A minibinder for a DinB-like protein from Cytophagia

A tryptophan was the landmark of this site. It sat on a helix of the target, a DinB-like domain-containing protein from Cytophagia, beside a hydrophobic patch bordered by lysines and arginines. The structures and binding effects described here were all computed, and none was measured.

The target sequence, possibly one domain of the protein: MVITSKEHISNSKKGVDNLLYEVRSLLEDVDERSLNMPENINKWSILQCLKHMSFAIEVYNKNIKEALDSGRHKVPAPNFKSHWKGDMFTKMISPKPNGEVSRPMRTFSSMNPVQILNPEIVVNEFFTLYEEFGALIERSAEYNLNSIKINTALGPLVKLRLGDAYRFVIGHAERHLVQLKRIKASLNQVAA

The starting binder, 85 residues long: MSEEEIDKLFREILDRKGKKLIKRIFDLASKKNKTKSDLRELRFIDSFLDSFDEEKLAKAFREEGDFSDEVFDDPFEKFLKRLKK

Predicted starting complex, target first:
């Protein structure tokens, strides 16, 4: 796809803001004592899912900040043109149009999901890190979104152009928002 | 076959081939303990996808007149031959 860089940044920031709104609304409806309750014996709790998302976004924040701090590619392009690699990555990670997720993803398997987590720490860290991501998106308006390449949270051998990375990261977060909603629904069924 | 029909077919084949490669990247990246062979495969697939110029490939697809998906197999087979023992 091709859009103005200004529109792409605005859309990307809106994607982050919507994510934060959705997660805040979800957490307001869940008893704090239930935040560590897994969907079932071998599945993540809400807090484990948020911690996984925080672990992933922390990698992107570090890599994006380093790329912008270097000063390279500080020449904004008038348009963002998505690369085919970025389109395919985003398509494969994002929820389907019907809201379903096509396959389990195991790309961040380094985290141990059986851990009991502190609700206040995990929630505050999640919002802090995603707010930082939103700020980095806005800061990147001074840069060429088509030419900066960053390492993804999949590892140092898997790279995306910055503007494509925004779409992939937001698609990954939306995938986990579907998971969070499913966990919340399972808690309501157990309580009934 | 019209130019529009050719471009549509190109897109369908490219998307199918691309999905297989992206799935392979996701599978390899998710391994806890990657072998040297896994790392070489990851690097090759990622670099191949990153260097991909779909406009040049679409032009070549139209000019070949061969509209089978076998036109796309050469880059993948070259990679596989390099990994063979």
């Amino acid at each position: 796809m091709v859009i103005t860089s200004k529109e792409h940044i605005s859309n990307s920031k809106k994607g982050v803001d919507n994510l934060l709104y959705e997660v805040r609304s979800l957490l307001e409806d869940v008893d704090e004592r239930s935040l560590n309750m897994p969907e079932n014996i071998n599945k993540w709790s809400i807090l484990q899912c948020l911690k996984h998302m925080s672990f992933a976004i922390e990698v992107y924040n570090k890599n994006i900040k380093e790329a912008l701090d270097s000063g390279r590619h500080k020449v904004p392009a008038p348009n963002f043109k998505s690369h085919w690699k970025g389109d395919m990555f985003t398509k494969m990670i994002s929820p389907k149009p019907n809201g379903e997720v096509s396959r389990p993803m195991r790309t961040f398997s380094s985290m141990n999901p059986v851990q009991i987590l502190n609700p206040e720490i995990v929630v505050n860290e999640f919002f802090t890190l995603y707010e930082e991501f939103g700020a980095l998106i806005e800061r990147s308006a001074e840069y060429n979104l088509n030419s900066i390449k960053i390492n993804t949270a999949l590892g140092p051998l898997v790279k995306l152009r910055l503007g494509d990375a925004y779409r992939f990261v937001i698609g990954h977060a939306e995938r986990h928002l579907v998971q969070l909603k499913r966990i919340k629904a399972s808690l309501n069924q157990v309580a009934a | 076959m019209s130019e529009e029909e050719i471009d549509k077919l190109f897109r369908e084949i490219l998307d199918r081939k691309g999905k297989k490669l992206i799935k392979r990247i996701f599978d390899l990246a998710s391994k806890k303990n990657k072998t040297k062979s896994d790392l070489r495969e990851l690097r090759f697939i990622d670099s191949f996808l990153d260097s991909f110029d779909e406009e040049k490939l679409a032009k070549a697809f139209r000019e070949e007149g061969d509209f089978s998906d076998e036109v796309f197999d050469d880059p993948f087979e070259k990679f596989l031959k390099r990994l063979k023992k």

That tryptophan was the target's Trp84. The binder's first helix lay across it and the target's Met88, Phe89 and Met92, while its second helix met the target's Leu157, Val158 and nearby lysines. Each design made substitutions in the best binder so far, called the reference, and was compared with it.

Design 1. Ala29Lys with Leu49Met ranked far worse than the start, which remained the reference. The model could not place this binder reliably. Ala29, in helix 1, had rested against the target's Leu154, and Leu49, in helix 2, against its Trp84 and Lys85. A charged lysine may have suited that leucine poorly, but the substitutions were not separated.

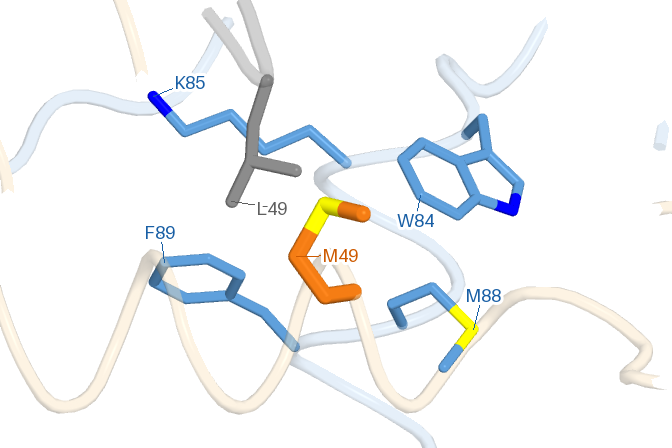
Leu49Met overlaid on the earlier pose near Trp84, Lys85, Met88 and Phe89, with the old side chain gray, the new one orange and target residues blue. Here and below, any dashes link polar atoms that lie close in one sampled model; the discussion ignores those that don't recur across predictions.

Design 2. Asp50Glu with Phe52Ile outperformed the start in silico and became the reference. Asp50, in helix 2, had formed a backbone hydrogen bond with the target's His83 and a salt bridge with its Lys149. The longer glutamate kept both and also reached the target's Lys85 and Arg161. In the following loop, Ile52 retained contact with the target's Trp84 and added a backbone hydrogen bond to His83. Either substitution could have helped.

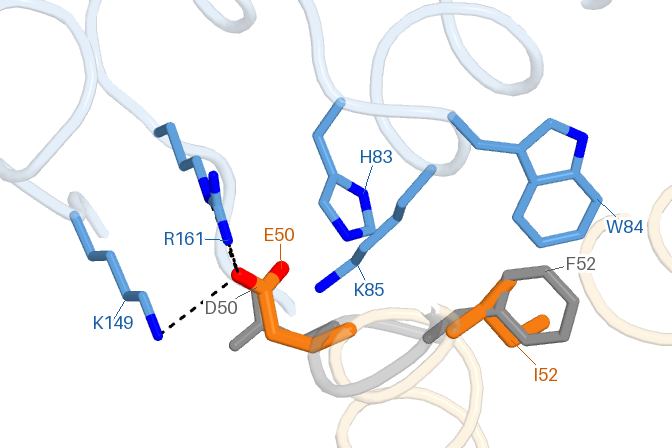
Asp50Glu and Phe52Ile with the target's His83, Trp84, Lys85, Lys149 and Arg161.

Design 3. Gly18Ser, Phe26Ala and Leu42Pro were strongly disfavored by the calculation, which found no dependable binding arrangement. Gly18 had only grazed the target's Trp84, but Phe26 had nestled among its Phe89, Met92, Met105, Leu154 and Phe168, and Leu42 had touched its Leu157. Alanine probably left a hydrophobic hollow unfilled, and proline may have disrupted helix 2.

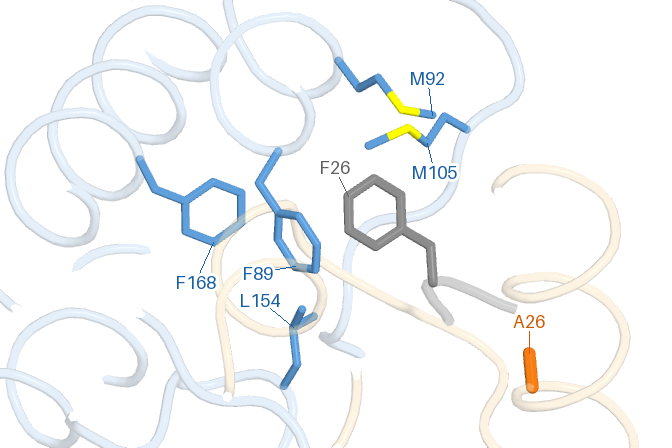
Phe26Ala overlaid on the earlier pose among the target's Phe89, Met92, Met105, Leu154 and Phe168.

Design 4. Asp15Ile, Ile22Phe and Lys23Phe, all in helix 1, gave a poorer predicted binder. Position 15 lost its hydrogen bond to the target's Trp84. Both new rings reached the target's Met105, but the binder's Phe26 lost touch with the target's Phe89 and Met92. The added bulk may have crowded out a ring that already fitted.

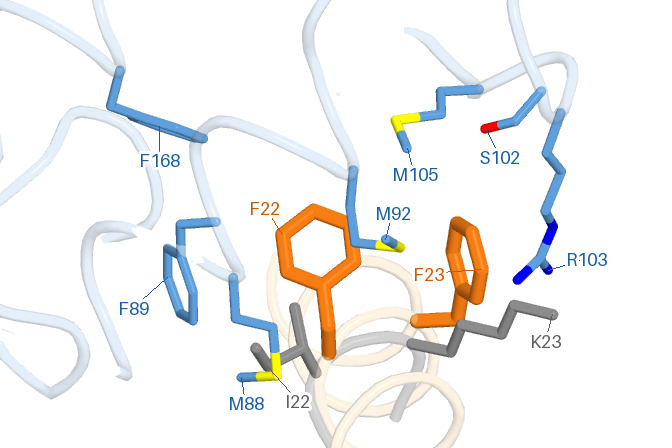
Ile22Phe and Lys23Phe beside the target's Met88, Phe89, Met92, Arg103 and Met105.

Design 5. Ile52Leu with Glu55Ser underperformed badly in silico. Leu52 still touched the target's Trp84 but lacked the backbone hydrogen bond to its His83. In helix 3, serine could not replace the salt bridge from Glu55 to the target's Lys81. The binder shifted, and its Leu14 and Asp15 came away from Trp84, suggesting that this end of the interface helped position helix 1.

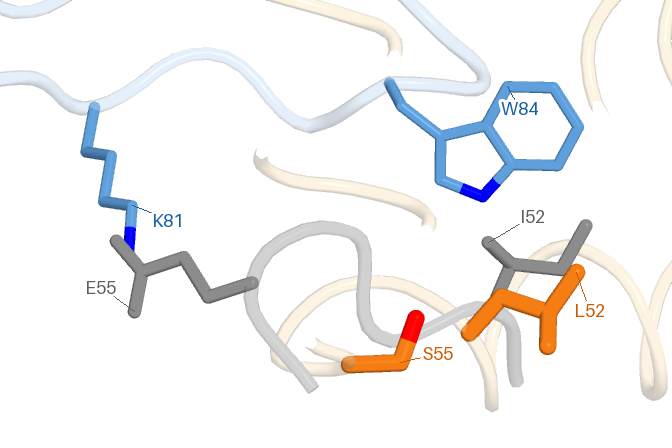
Ile52Leu and Glu55Ser with the target's Lys81 and Trp84.

Design 6. With Ala29Glu, Leu49Asn and Glu55Leu, the binder was much less likely to bind, by the model, and its placement was uncertain. Each substitution looked chemically mismatched: a charge where alanine had met the target's Leu154, a polar amide where leucine had met its Trp84, and a hydrocarbon where glutamate had paired with its Lys81.

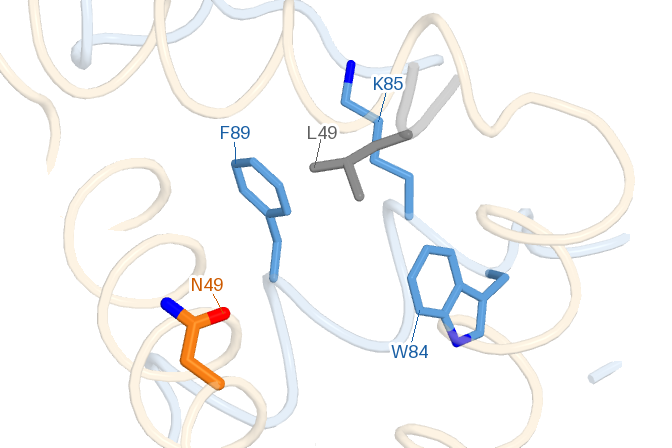
Leu49Asn overlaid on the earlier pose near the target's Trp84, Lys85 and Phe89.

Design 7. Leu14Met with Ile22Val ranked worse. Met14 stayed on the target's Trp84, while Val22 kept the target's Met88, Phe89 and Met92 and added Trp84. However, the binder's Ile52 lost its contacts with the target's His83 and Trp84. Small changes in helix 1 had apparently loosened the loop.

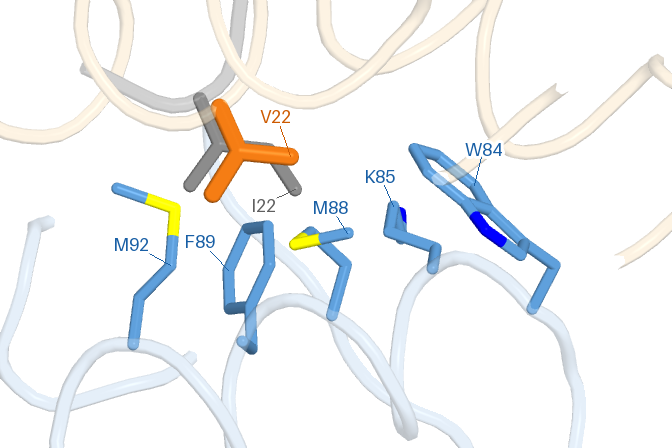
Ile22Val with the target's Trp84, Lys85, Met88, Phe89 and Met92.

Design 8. The calculation disfavored Arg11Gln, Leu14Lys and Lys19Glu. Position 11 lost only a glancing contact. Glu19 kept the target's Met92, added its Met88 and formed a salt bridge with its Lys91. Lys14 still touched the target's Trp84, but a charged chain may have covered that ring less well than leucine. The binder's Asp15 also traded its contacts with Trp84 and Met88 for a salt bridge to Lys91.

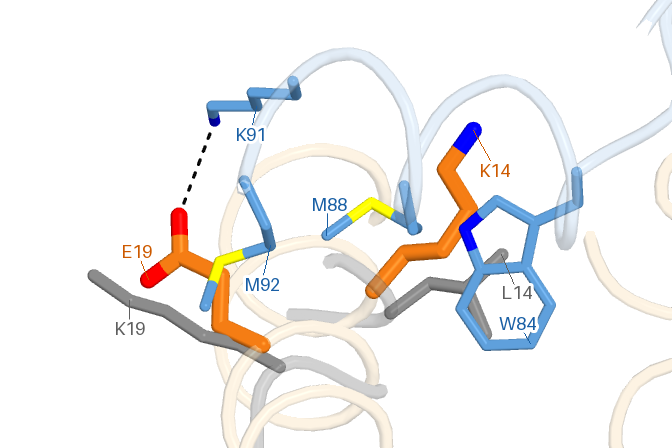
Lys19Glu and Leu14Lys with the target's Trp84, Met88, Lys91 and Met92.

Design 9. Ile22Val with Glu50Asp ranked about level with the reference, still design 2. Valine lost the target's Met88 but kept its Phe89 and Met92. Aspartate lost the target's Lys85 but still paired with its Lys149 and Arg161. Either acid thus seemed workable at position 50, so the gain in design 2 could not simply be credited to glutamate's length.

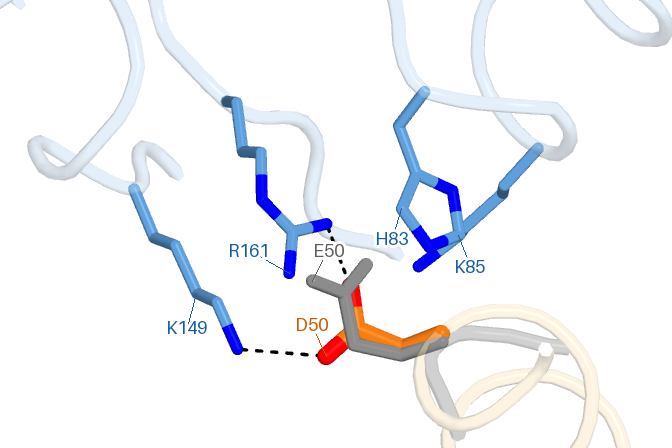
Glu50Asp with the target's His83, Lys85, Lys149 and Arg161.

Design 10. Asp15Glu, Leu49Phe and Glu55Leu made a far poorer predicted binder, with no trustworthy placement. Asp15 had hydrogen-bonded to the target's Trp84, and a longer acid may have altered that geometry. Phenylalanine may have been too bulky beside the target's Trp84 and Lys85, and Leu55 again removed the charge facing its Lys81.

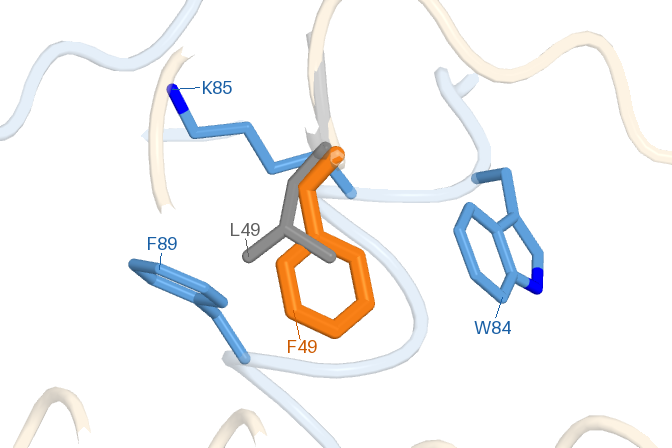
Leu49Phe near the target's Trp84, Lys85 and Phe89.

Design 11. Asp15Asn, Glu50Ile and Ile52Phe ranked far worse, and the model settled on no convincing complex. Position 15 lost its charge, and position 52 returned to the phenylalanine that the starting binder had accommodated. The likeliest problem was Ile50, which could not form salt bridges with the target's Lys85, Lys149 and Arg161.

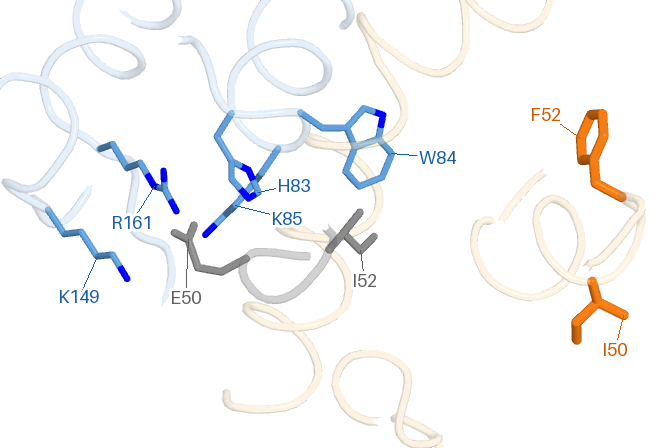
Glu50Ile and Ile52Phe overlaid on the earlier pose near the target's His83, Trp84, Lys85, Lys149 and Arg161.

Design 12. Lys19Glu, Asp27Leu and Leu49Met gave a better predicted binder, which became the reference. Glu19 again paired with the target's Lys91 and touched its Met88 and Met92. Flexible Met49 kept the target's Trp84 and Lys85 and extended to Met88. Position 27 had no lasting target contact before or after. The credit could not be divided, but the result suggested that Lys29 had been the trouble in design 1, and Lys14 or Gln11 in design 8.

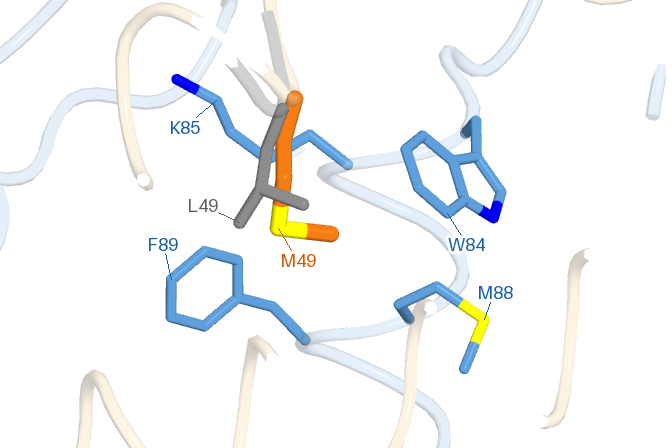
Leu49Met with the target's Trp84, Lys85, Met88 and Phe89.

Design 13. Leu14Ile, Leu21Lys and Glu55Ile fell far behind the new reference in silico. Ile14 kept the target's Trp84 and added its Met88, while position 21 lost a faint contact with Trp84. Ile55 gave up the salt bridge to the target's Lys81. The binder's Glu19 also parted from the target's Lys91, and its Asp46 from the backbone of the target's Lys159. These polar losses probably outweighed the new hydrophobic contact.

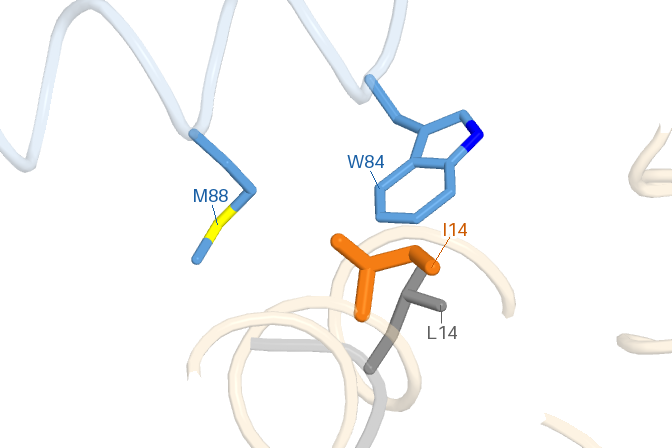
Leu14Ile with the target's Trp84 and Met88.

Design 14. Ala29Ser with Glu55Asp left the ranking essentially unchanged, and the reference stayed. Serine, nearly as small as alanine, still met the target's Leu154, and aspartate still paired with its Lys81. Small size seemed to matter at position 29, and negative charge at position 55.

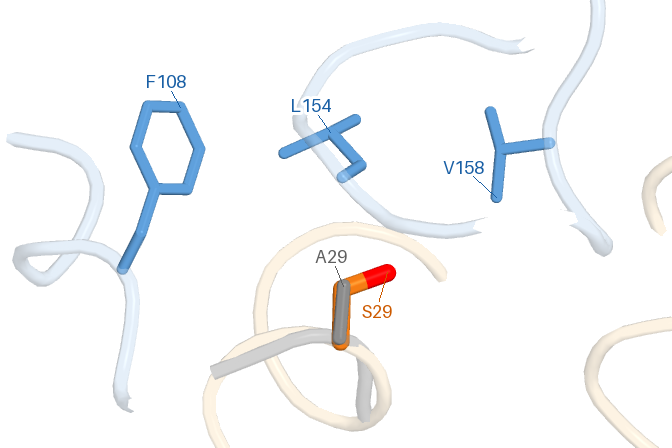
Ala29Ser near the target's Phe108, Leu154 and Val158.

Design 15. Ile22Val with Leu80Lys was about as likely to bind as the reference, by the model, and was not carried forward. Valine preserved contact with the target's Met88, Phe89 and Met92, and position 80, in the binder's helix 5, made no sustained target contact either way. With valine tolerated again, Met14 became the likelier cause of the decline in design 7.

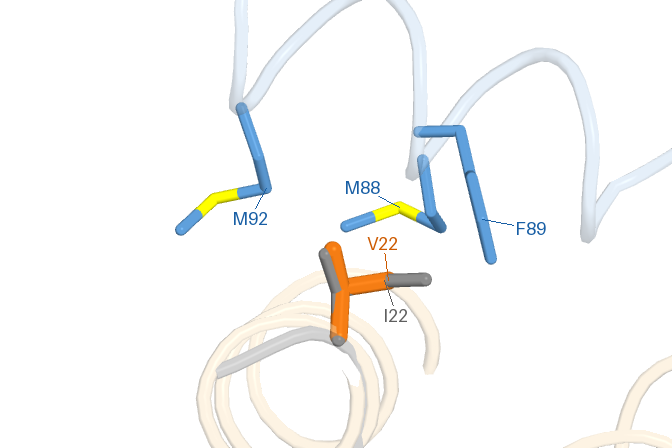
Ile22Val with the target's Met88, Phe89 and Met92.

Design 16. Leu14Ile, Leu39Phe and Glu50Arg were heavily disfavored by the calculation and yielded no reliable complex. Leu14 had lain against the target's Trp84, and Leu39 against its Leu157. Both stayed hydrophobic, whereas Arg50 brought a positive charge to where glutamate had paired with the target's Lys85, Lys149 and Arg161. Repulsion was a plausible explanation, though it was not tested alone.

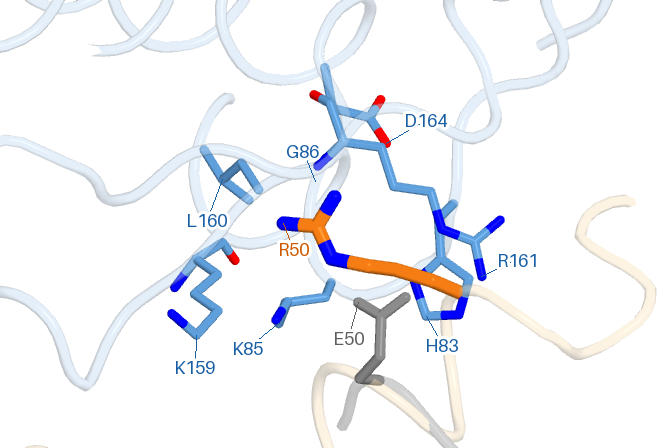
Glu50Arg overlaid on the earlier pose near the target's His83, Lys85, Lys159, Arg161 and Asp164.

The best overall was design 12, which carried Asp50Glu and Phe52Ile together with Lys19Glu, Asp27Leu and Leu49Met. It ranked far better than the start, and its interface was predicted with confidence.

Its sequence: MSEEEIDKLFREILDRKGEKLIKRIFLLASKKNKTKSDLRELRFIDSFMESIDEEKLAKAFREEGDFSDEVFDDPFEKFLKRLKK

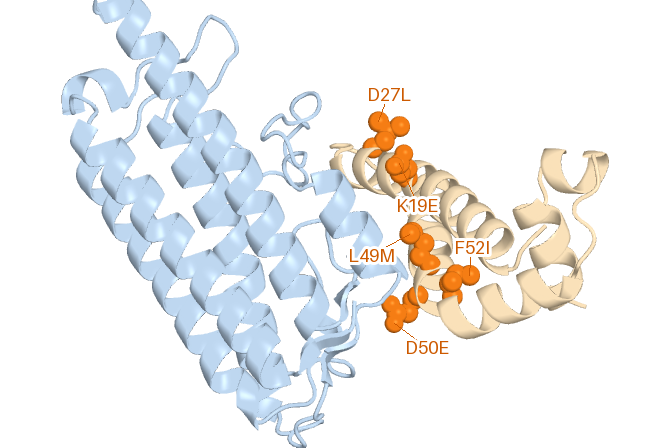
The final complex, with the target pale blue, the binder pale orange and the side chains that differ from the start as orange spheres.

The predictions favored a well-fitted hydrophobic center. Around the target's Trp84, that meant binder Leu14, Ile52, and methionine or leucine at 49. Across the target's Met88, Phe89 and Met92, it meant isoleucine or valine at 22, next to the ring of Phe26. A small residue at 29 suited the target's Leu154, and binder Leu39 and Leu42 covered its Leu157.

At the edges, the predictions favored binder acids facing the target's basic residues: Glu19 at Lys91, Asp46 at Lys85, and glutamate or aspartate both at 50, toward Lys149 and Arg161, and at 55, toward Lys81. The changes to avoid, though each was seen only alongside other substitutions, were losing the acid at binder position 50 or 55, charging 29, replacing Leu14, shrinking Phe26, putting proline in helix 2, and placing aromatic rings at 22, 23 or 49.